Mutating a nanobody against a RelE/StbE family toxin

The target was a type II toxin-antitoxin mRNA interferase toxin from the Parcubacteria group, or possibly one domain of it: MVRPIRRVDTSARFEKEFRRLAKHLQKLAEKKDAVFRADAFHPSLETHKLGGALKDDWAYSVNQQYRVHFYFADDHTVVYVSIGTHEIYK

The starting binder was a nanobody of 117 residues: QVQLVESGGGLVQAGDSLRLSCAASGRTSSTVYMGWFRQAPGKERERVASIILDDSLTDYADSVKGRFTISRDNAKRTLYLQMNTLKPEDTAVYYCAAYAFGGNQYWGQGTQVTVSS

A model of the two together, with the target as the first chain:
Amino acid sequence: MVRPIRRVDTSARFEKEFRRLAKHLQKLAEKKDAVFRADAFHPSLETHKLGGALKDDWAYSVNQQYRVHFYFADDHTVVYVSIGTHEIYK
Amino acid sequence: QVQLVESGGGLVQAGDSLRLSCAASGRTSSTVYMGWFRQAPGKERERVASIILDDSLTDYADSVKGRFTISRDNAKRTLYLQMNTLKPEDTAVYYCAAYAFGGNQYWGQGTQVTVSS
Repeated sequence: MVRPIRRVDTSARFEKEFRRLAKHLQKLAEKKDAVFRADAFHPSLETHKLGGALKDDWAYSVNQQYRVHFYFADDHTVVYVSIGTHEIYK
Repeated sequence: QVQLVESGGGLVQAGDSLRLSCAASGRTSSTVYMGWFRQAPGKERERVASIILDDSLTDYADSVKGRFTISRDNAKRTLYLQMNTLKPEDTAVYYCAAYAFGGNQYWGQGTQVTVSS
């Protein structure tokens, strides 16, 4: 069940990783963030639950290689934990 | 910095059609996503239809698929919602929204749609 996303907070880890991205990836991530806030389960994001040690966390795709790792802090608030290639999250 | 003004709401009977318009003005170049949302009395606001502007990718809530169509007129900077085969459960205030780079979001004042049986 999807709820509106009214607030996104970022971790220090996410902010550091975001600043190290190439500029075109920063712009793409900002585009995906706007889509995510409007519709967290928009098909273009491929939003999915993570497994294993991260079973209460989620990810969505920036592109084929890069994802945003996040969790819900409450019904309408999300915390972005990390951004990077999907292999880092396994 | 973006102003949105909805129009086209009204009172109609079940089975009728309506076309909602959302005129966008101001600094619209950073807008990524536009959509229609609705809120019925006593319910939470829900997404009805959306469009990602640069690739024209649309998506719809299940409750309106096949009946509603979102579209844009780039020349007029206007977003539309064509609502066909209206049902009493479509009764709500309909809002236009725009989401931009940097997390900014903009909302219109809403237009009432009332569908009588």

Residues are numbered sequentially along each chain, not by an antibody scheme. Every structure and binding verdict here came from computation, with no experiment behind it.

The site centred on a helical stretch of the target, from K27 to A38, followed by D39 and H42 in a loop and then P43 and S44. From the binder's CDR1, V32 rested on target K31 and A34, and Y33 on target A38. In CDR2, I52 packed against target V35 and H42, D54 formed a salt bridge with target K31, and D59 lay on target P43, close to the like charge of target D39. Binder framework residue R47 paired with that same D39. In CDR3, Y99 covered target R37 and A38, and F101 covered target E30 and K31.

Each candidate carried binder mutations made on the reference, meaning the best design so far, and was compared with it.

1. The takeaway for Y99F was that predicted binding improved greatly. The CDR3 phenylalanine kept the tyrosine's contacts with target R37 and A38 and added target P4. Elsewhere, binder F37 met target P4, binder Y33 reached target V35, and binder Q105 hydrogen-bonded to the backbone of target I5. Removing the hydroxyl probably let the ring settle against a nonpolar surface and drew the target's N-terminal loop into the interface. This candidate became the reference.

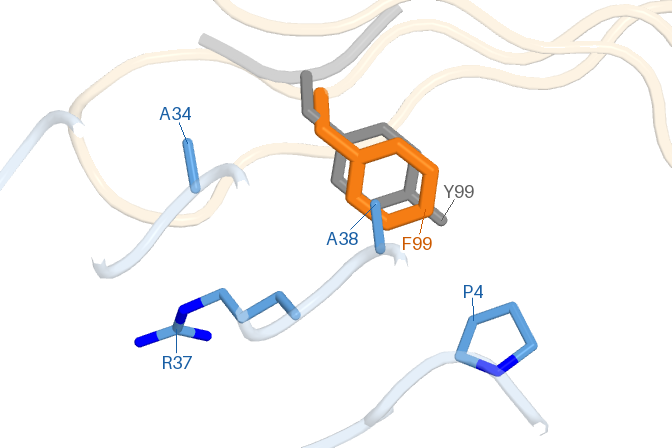
Y99F near target P4, A34, R37 and A38, with the old side chain gray, the new one orange and target residues blue. These views use one predicted model apiece and draw its polar contacts as dashes; the text counts only contacts that most of the models share.

2. Against the target, the candidate with I52V and L57D was predicted to perform far worse than the reference. Binder I52 had packed on target V35 and H42, while L57 had only grazed target H42 and S44. No reliable pose emerged. Valine may have left a gap, or aspartate may have been poorly accommodated, but the two effects could not be separated.

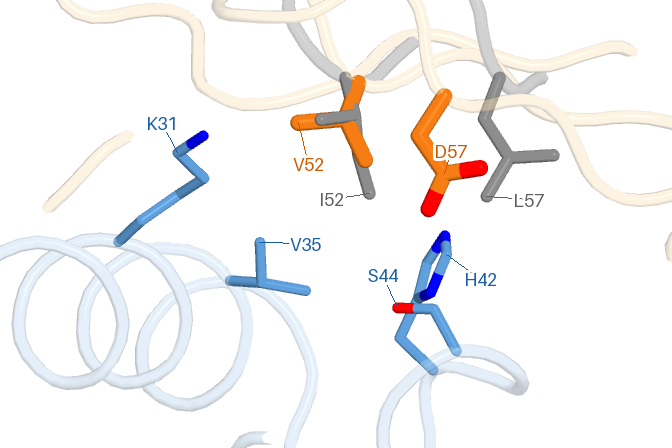
I52V and L57D with target K31, V35, H42 and S44.

3. As a result of D54E and A100T, much of the predicted affinity was lost. Binder E54 still touched target K31, but the salt bridge was gone. In CDR3, T100 brushed target A38 where alanine had brushed A34, and binder F99 let go of target P4. The pair seemed to have shifted the fit, though neither mutation could yet be blamed.

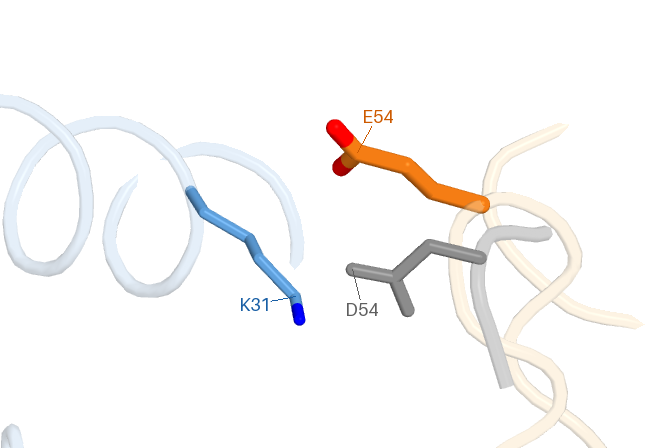
D54E beside target K31.

4. With V32W and G103N, the computed affinity stayed about where it was. Binder W32 added target K27 to valine's contacts, and N103 hydrogen-bonded to target R37, which glycine had hardly reached. Binder F99 gained target A34, and binder F101 and the G102 backbone engaged target D33. However, F101 lost target K31, and Q105 lost its bond to target I5. Gains and losses apparently cancelled, and the reference was kept.

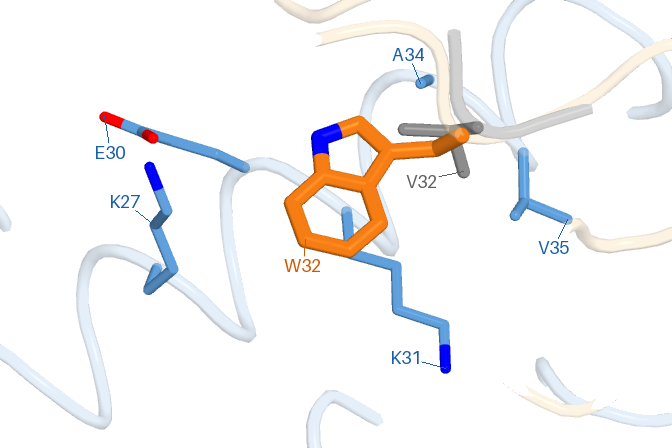
V32W among target K27, E30, K31, A34 and V35.

5. For L57E and G103V, the takeaway was a steep deterioration in predicted binding. Binder L57 had sat at the fringe of target H42 and S44, and G103 at the fringe of target D33 and R37. The candidate could not be placed with confidence. An acid at 57 had now featured in two large losses, but branched valine might equally have strained CDR3.

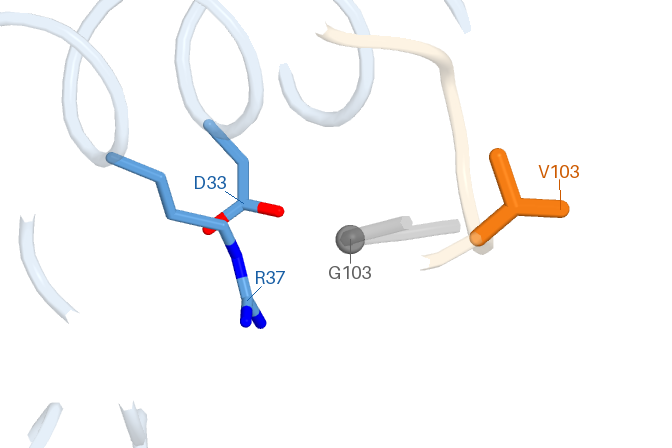
G103V, laid onto the earlier design's pose, with target D33 and R37.

6. The candidate with I52T and D54Q performed far worse than the reference in the prediction, and its pose was uncertain. Threonine put a smaller, polar group where binder I52 had covered target V35 and H42, and glutamine removed the charge that had paired with target K31. Either could plausibly have accounted for the loss.

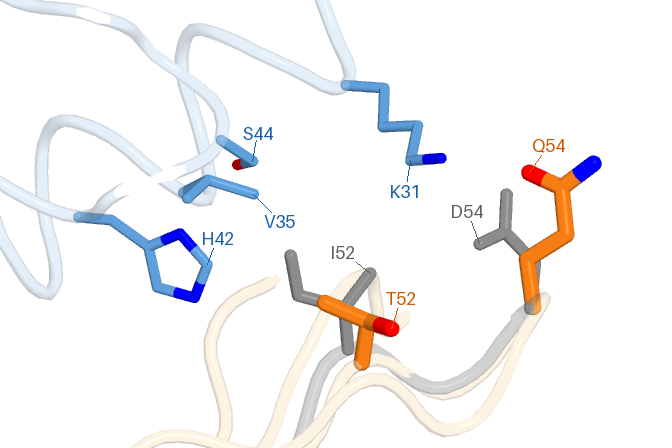
I52T and D54Q, laid onto the earlier design's pose, with target K31, V35, H42 and S44.

7. D54E on its own cost predicted affinity, plainly though less severely than when paired with A100T. The salt bridge to target K31 survived, but binder F99 again lost target P4. In this background, the extra methylene may have nudged the binder enough to loosen a distant contact.

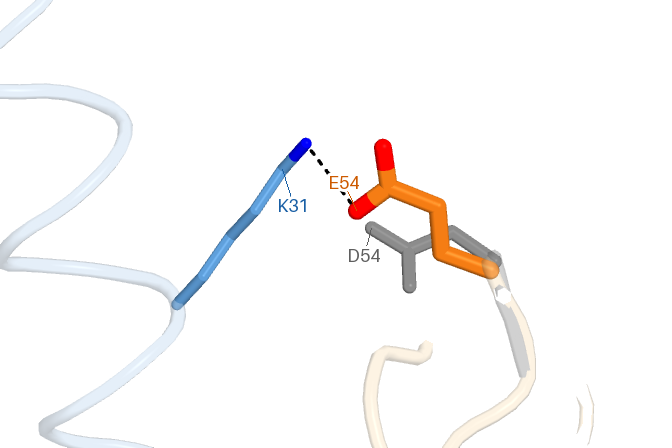
D54E and target K31.

8. With A100T alone, the predicted affinity fell sharply. Binder A100 had made only marginal contact with target A34, and the threonine variant had no dependable pose. So light a contact did not explain the result, although a branched side chain may have fitted poorly between binder F99 and F101.

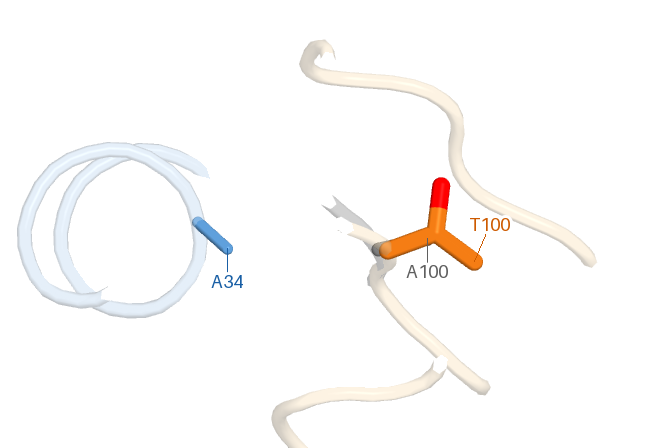
A100T next to target A34.

9. S50G with D54R made predicted binding much worse and left the pose unresolved. Binder S50 had only skimmed target H42, whereas D54 had held the salt bridge to target K31. An arginine facing that lysine would be expected to repel it, but glycine could also have loosened the base of CDR2.

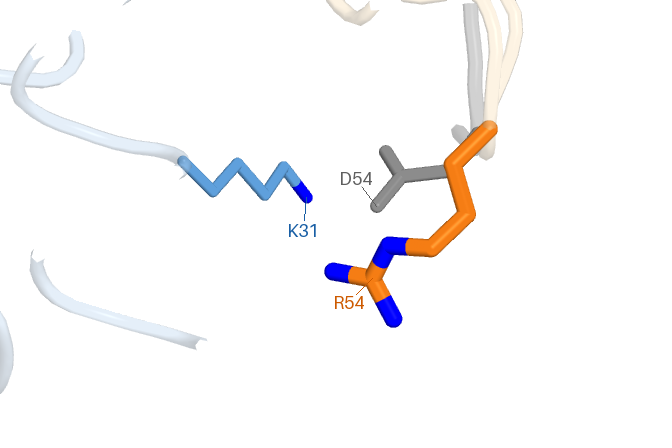
D54R and target K31.

10. Against the target, the Q105N candidate was predicted to fare far worse than the reference. Binder Q105 had hydrogen-bonded to the backbone of target I5, and no trustworthy pose was found with asparagine. The amide was retained on a chain one carbon shorter, which suggested that reach mattered here.

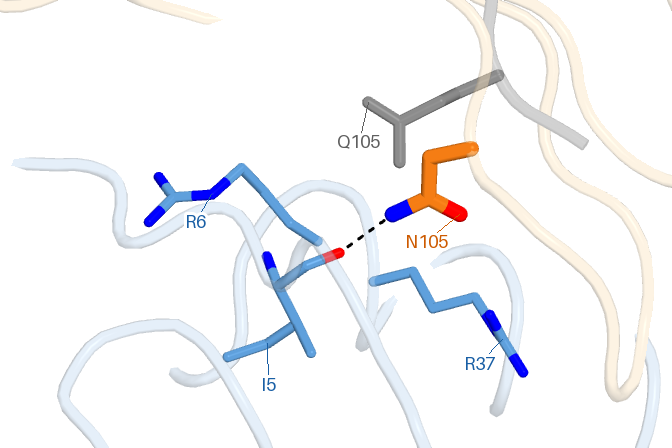
Q105N with target I5, R6 and R37.

11. As a result of A100T and F101M together, predicted affinity was gained. Binder T100 hardly touched target A34, like the alanine before it, and M101 took over the ring's packing on target E30 and K31. Binder F99 added target A34, and the backbone of binder G103 hydrogen-bonded to target R37. Since A100T alone had been harmful, flexible methionine perhaps let CDR3 accommodate the threonine. F101M was never tried alone, so the threonine's contribution remained unknown. Both mutations passed into the new reference.

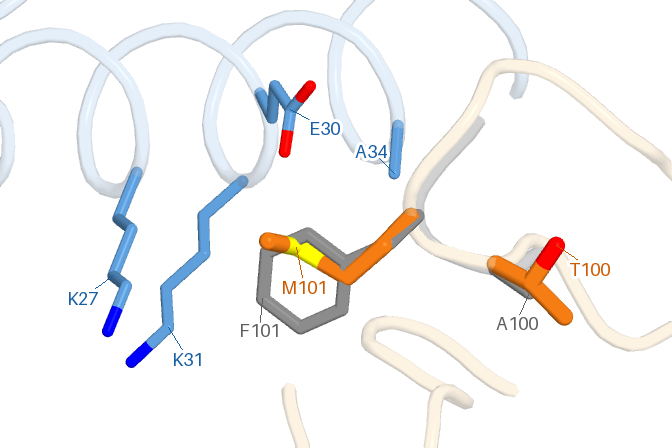
F101M and A100T with target K27, E30, K31 and A34.

12. With L57M, the modelled affinity remained essentially unchanged. Methionine packed on target H42 and S44, which binder L57 had merely grazed. Closer contact at this edge evidently bought little, and the reference retained leucine.

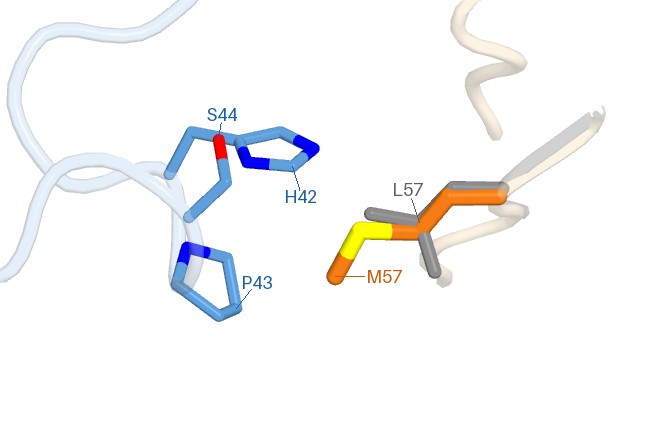
L57M beside target H42, P43 and S44.

13. The takeaway for D54E, now on the reference carrying T100 and M101, was that predicted binding improved. The salt bridge to target K31 persisted, binder R47 added packing against target D39, and this time binder F99 held on to target P4. The same mutation had been detrimental earlier, so the altered CDR3, which also touched target K31, may have made room for the longer acid. This candidate became the reference.

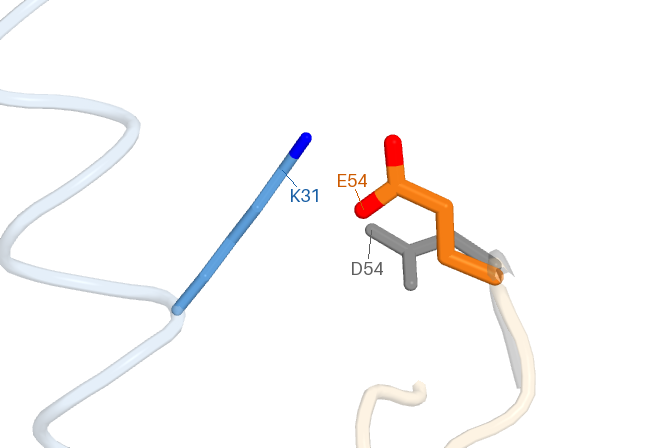
D54E alongside target K31.

14. The candidate with F99G and T100L was computed to perform far worse than the reference, with no credible pose. Binder F99 had spanned target P4, A34, R37 and A38, while T100 had barely met target A34. Loss of the ring was the likelier cause, though the bulkier leucine could have contributed.

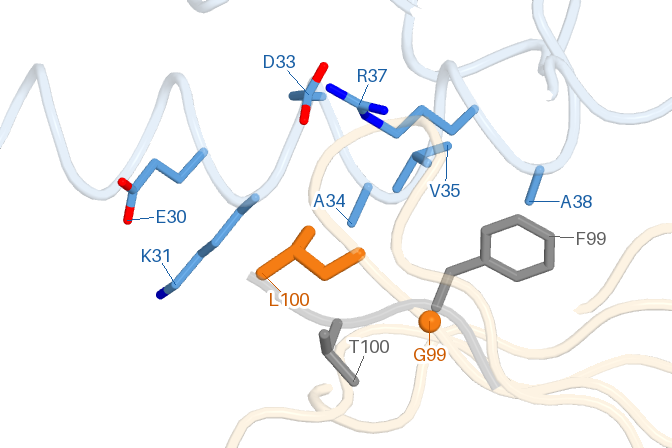
F99G and T100L, laid onto the earlier design's pose, with target E30, K31, D33, A34, V35, R37 and A38.

15. V32W and G103D brought a large loss of predicted affinity, and the complex could not be modelled reliably. Binder V32 had packed on target K31 and A34, and the G103 backbone had bonded to target R37. Tryptophan had been tolerated alongside G103N, so suspicion fell on aspartate, possibly repelled by target D33. The reference had changed since then, however, so tryptophan was not cleared.

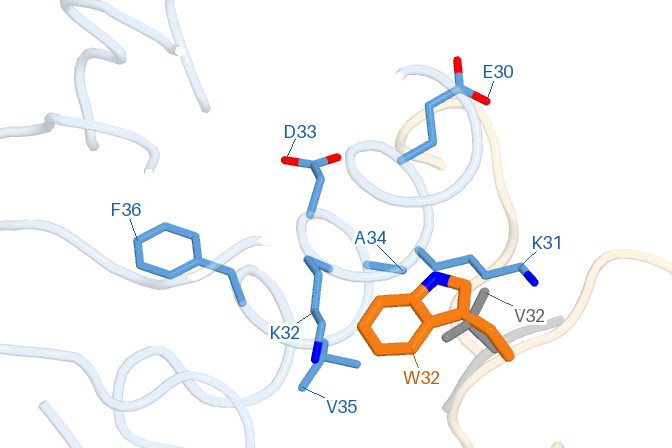
V32W, laid onto the earlier design's pose, with target E30, K31, K32, D33, A34, V35 and F36.

16. With V32D, the expected affinity dropped steeply, and no convincing pose remained. Although target K31 was positively charged, binder V32 had also covered nonpolar target A34. Burying a carboxylate there probably cost more than any attraction to the lysine returned.

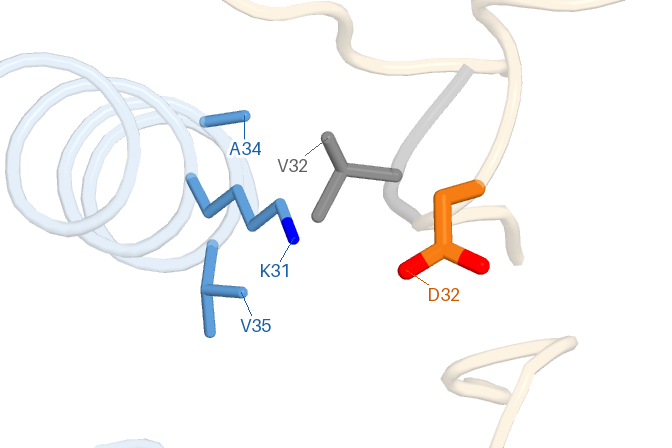
V32D, laid onto the earlier design's pose, with target K31, A34 and V35.

17. For S50T, the takeaway was a severe decline in predicted binding. Binder S50 had just touched target H42, and the threonine variant could not be confidently positioned. The added methyl may have crowded its surroundings, but the contacts offered no clear explanation.

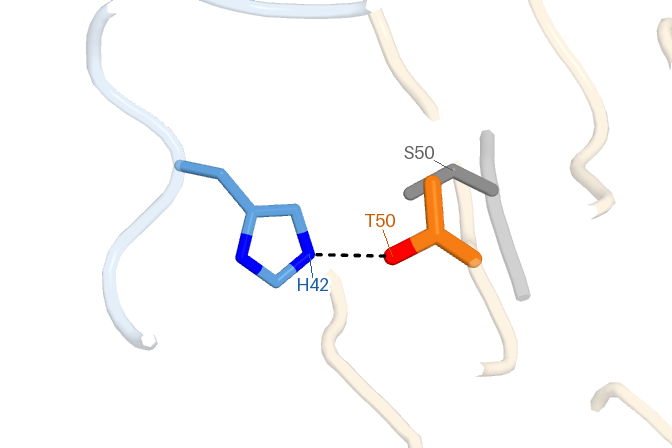
S50T near target H42.

The best design overall was candidate 13, which carried D54E, Y99F, A100T and F101M. It was predicted to bind far better than the start, with a confidently modelled interface.

Its sequence was: QVQLVESGGGLVQAGDSLRLSCAASGRTSSTVYMGWFRQAPGKERERVASIILEDSLTDYADSVKGRFTISRDNAKRTLYLQMNTLKPEDTAVYYCAAFTMGGNQYWGQGTQVTVSS

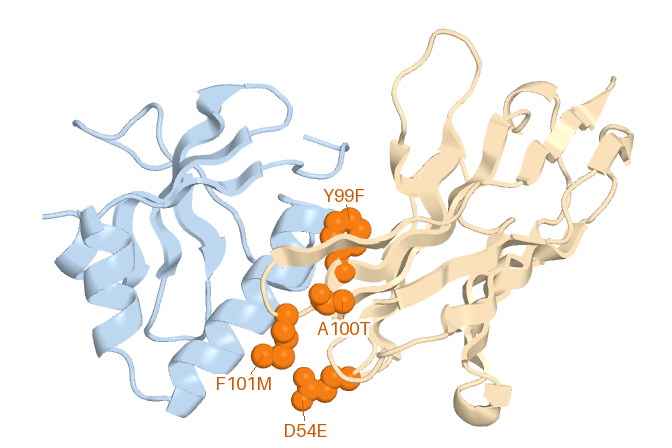
The final complex, with the target pale blue, the binder pale orange and side chains that differ from the start as orange spheres.

What the predictions favored for this target was a nonpolar centre with polar contacts around it. Phenylalanine at binder position 99 bridged target P4 and the helix at A34, R37 and A38, with binder framework residues F37 and W107 also meeting P4. Hydrophobic V32, Y33 and I52 of the binder covered the target from K31 to H42. Methionine at binder 101, paired with threonine at 100, lay along target K27, E30 and K31.

Around that centre, the predictions favored an acid at binder 54 facing target K31, with its best length apparently depending on CDR3. Binder R47 paired with target D39, and binder E44 with target R3. Glutamine at binder 105 reached the backbone of target I5, and the backbone of binder G103 bonded to target R37.

The changes to avoid were aspartate at binder 32, asparagine at 105, threonine at 50, and threonine at 100 beside F101. Smaller residues at 52 or 99, acids at 57, loss of the acid at 54, and valine or aspartate at 103 were also disfavored, although each was seen only alongside another mutation.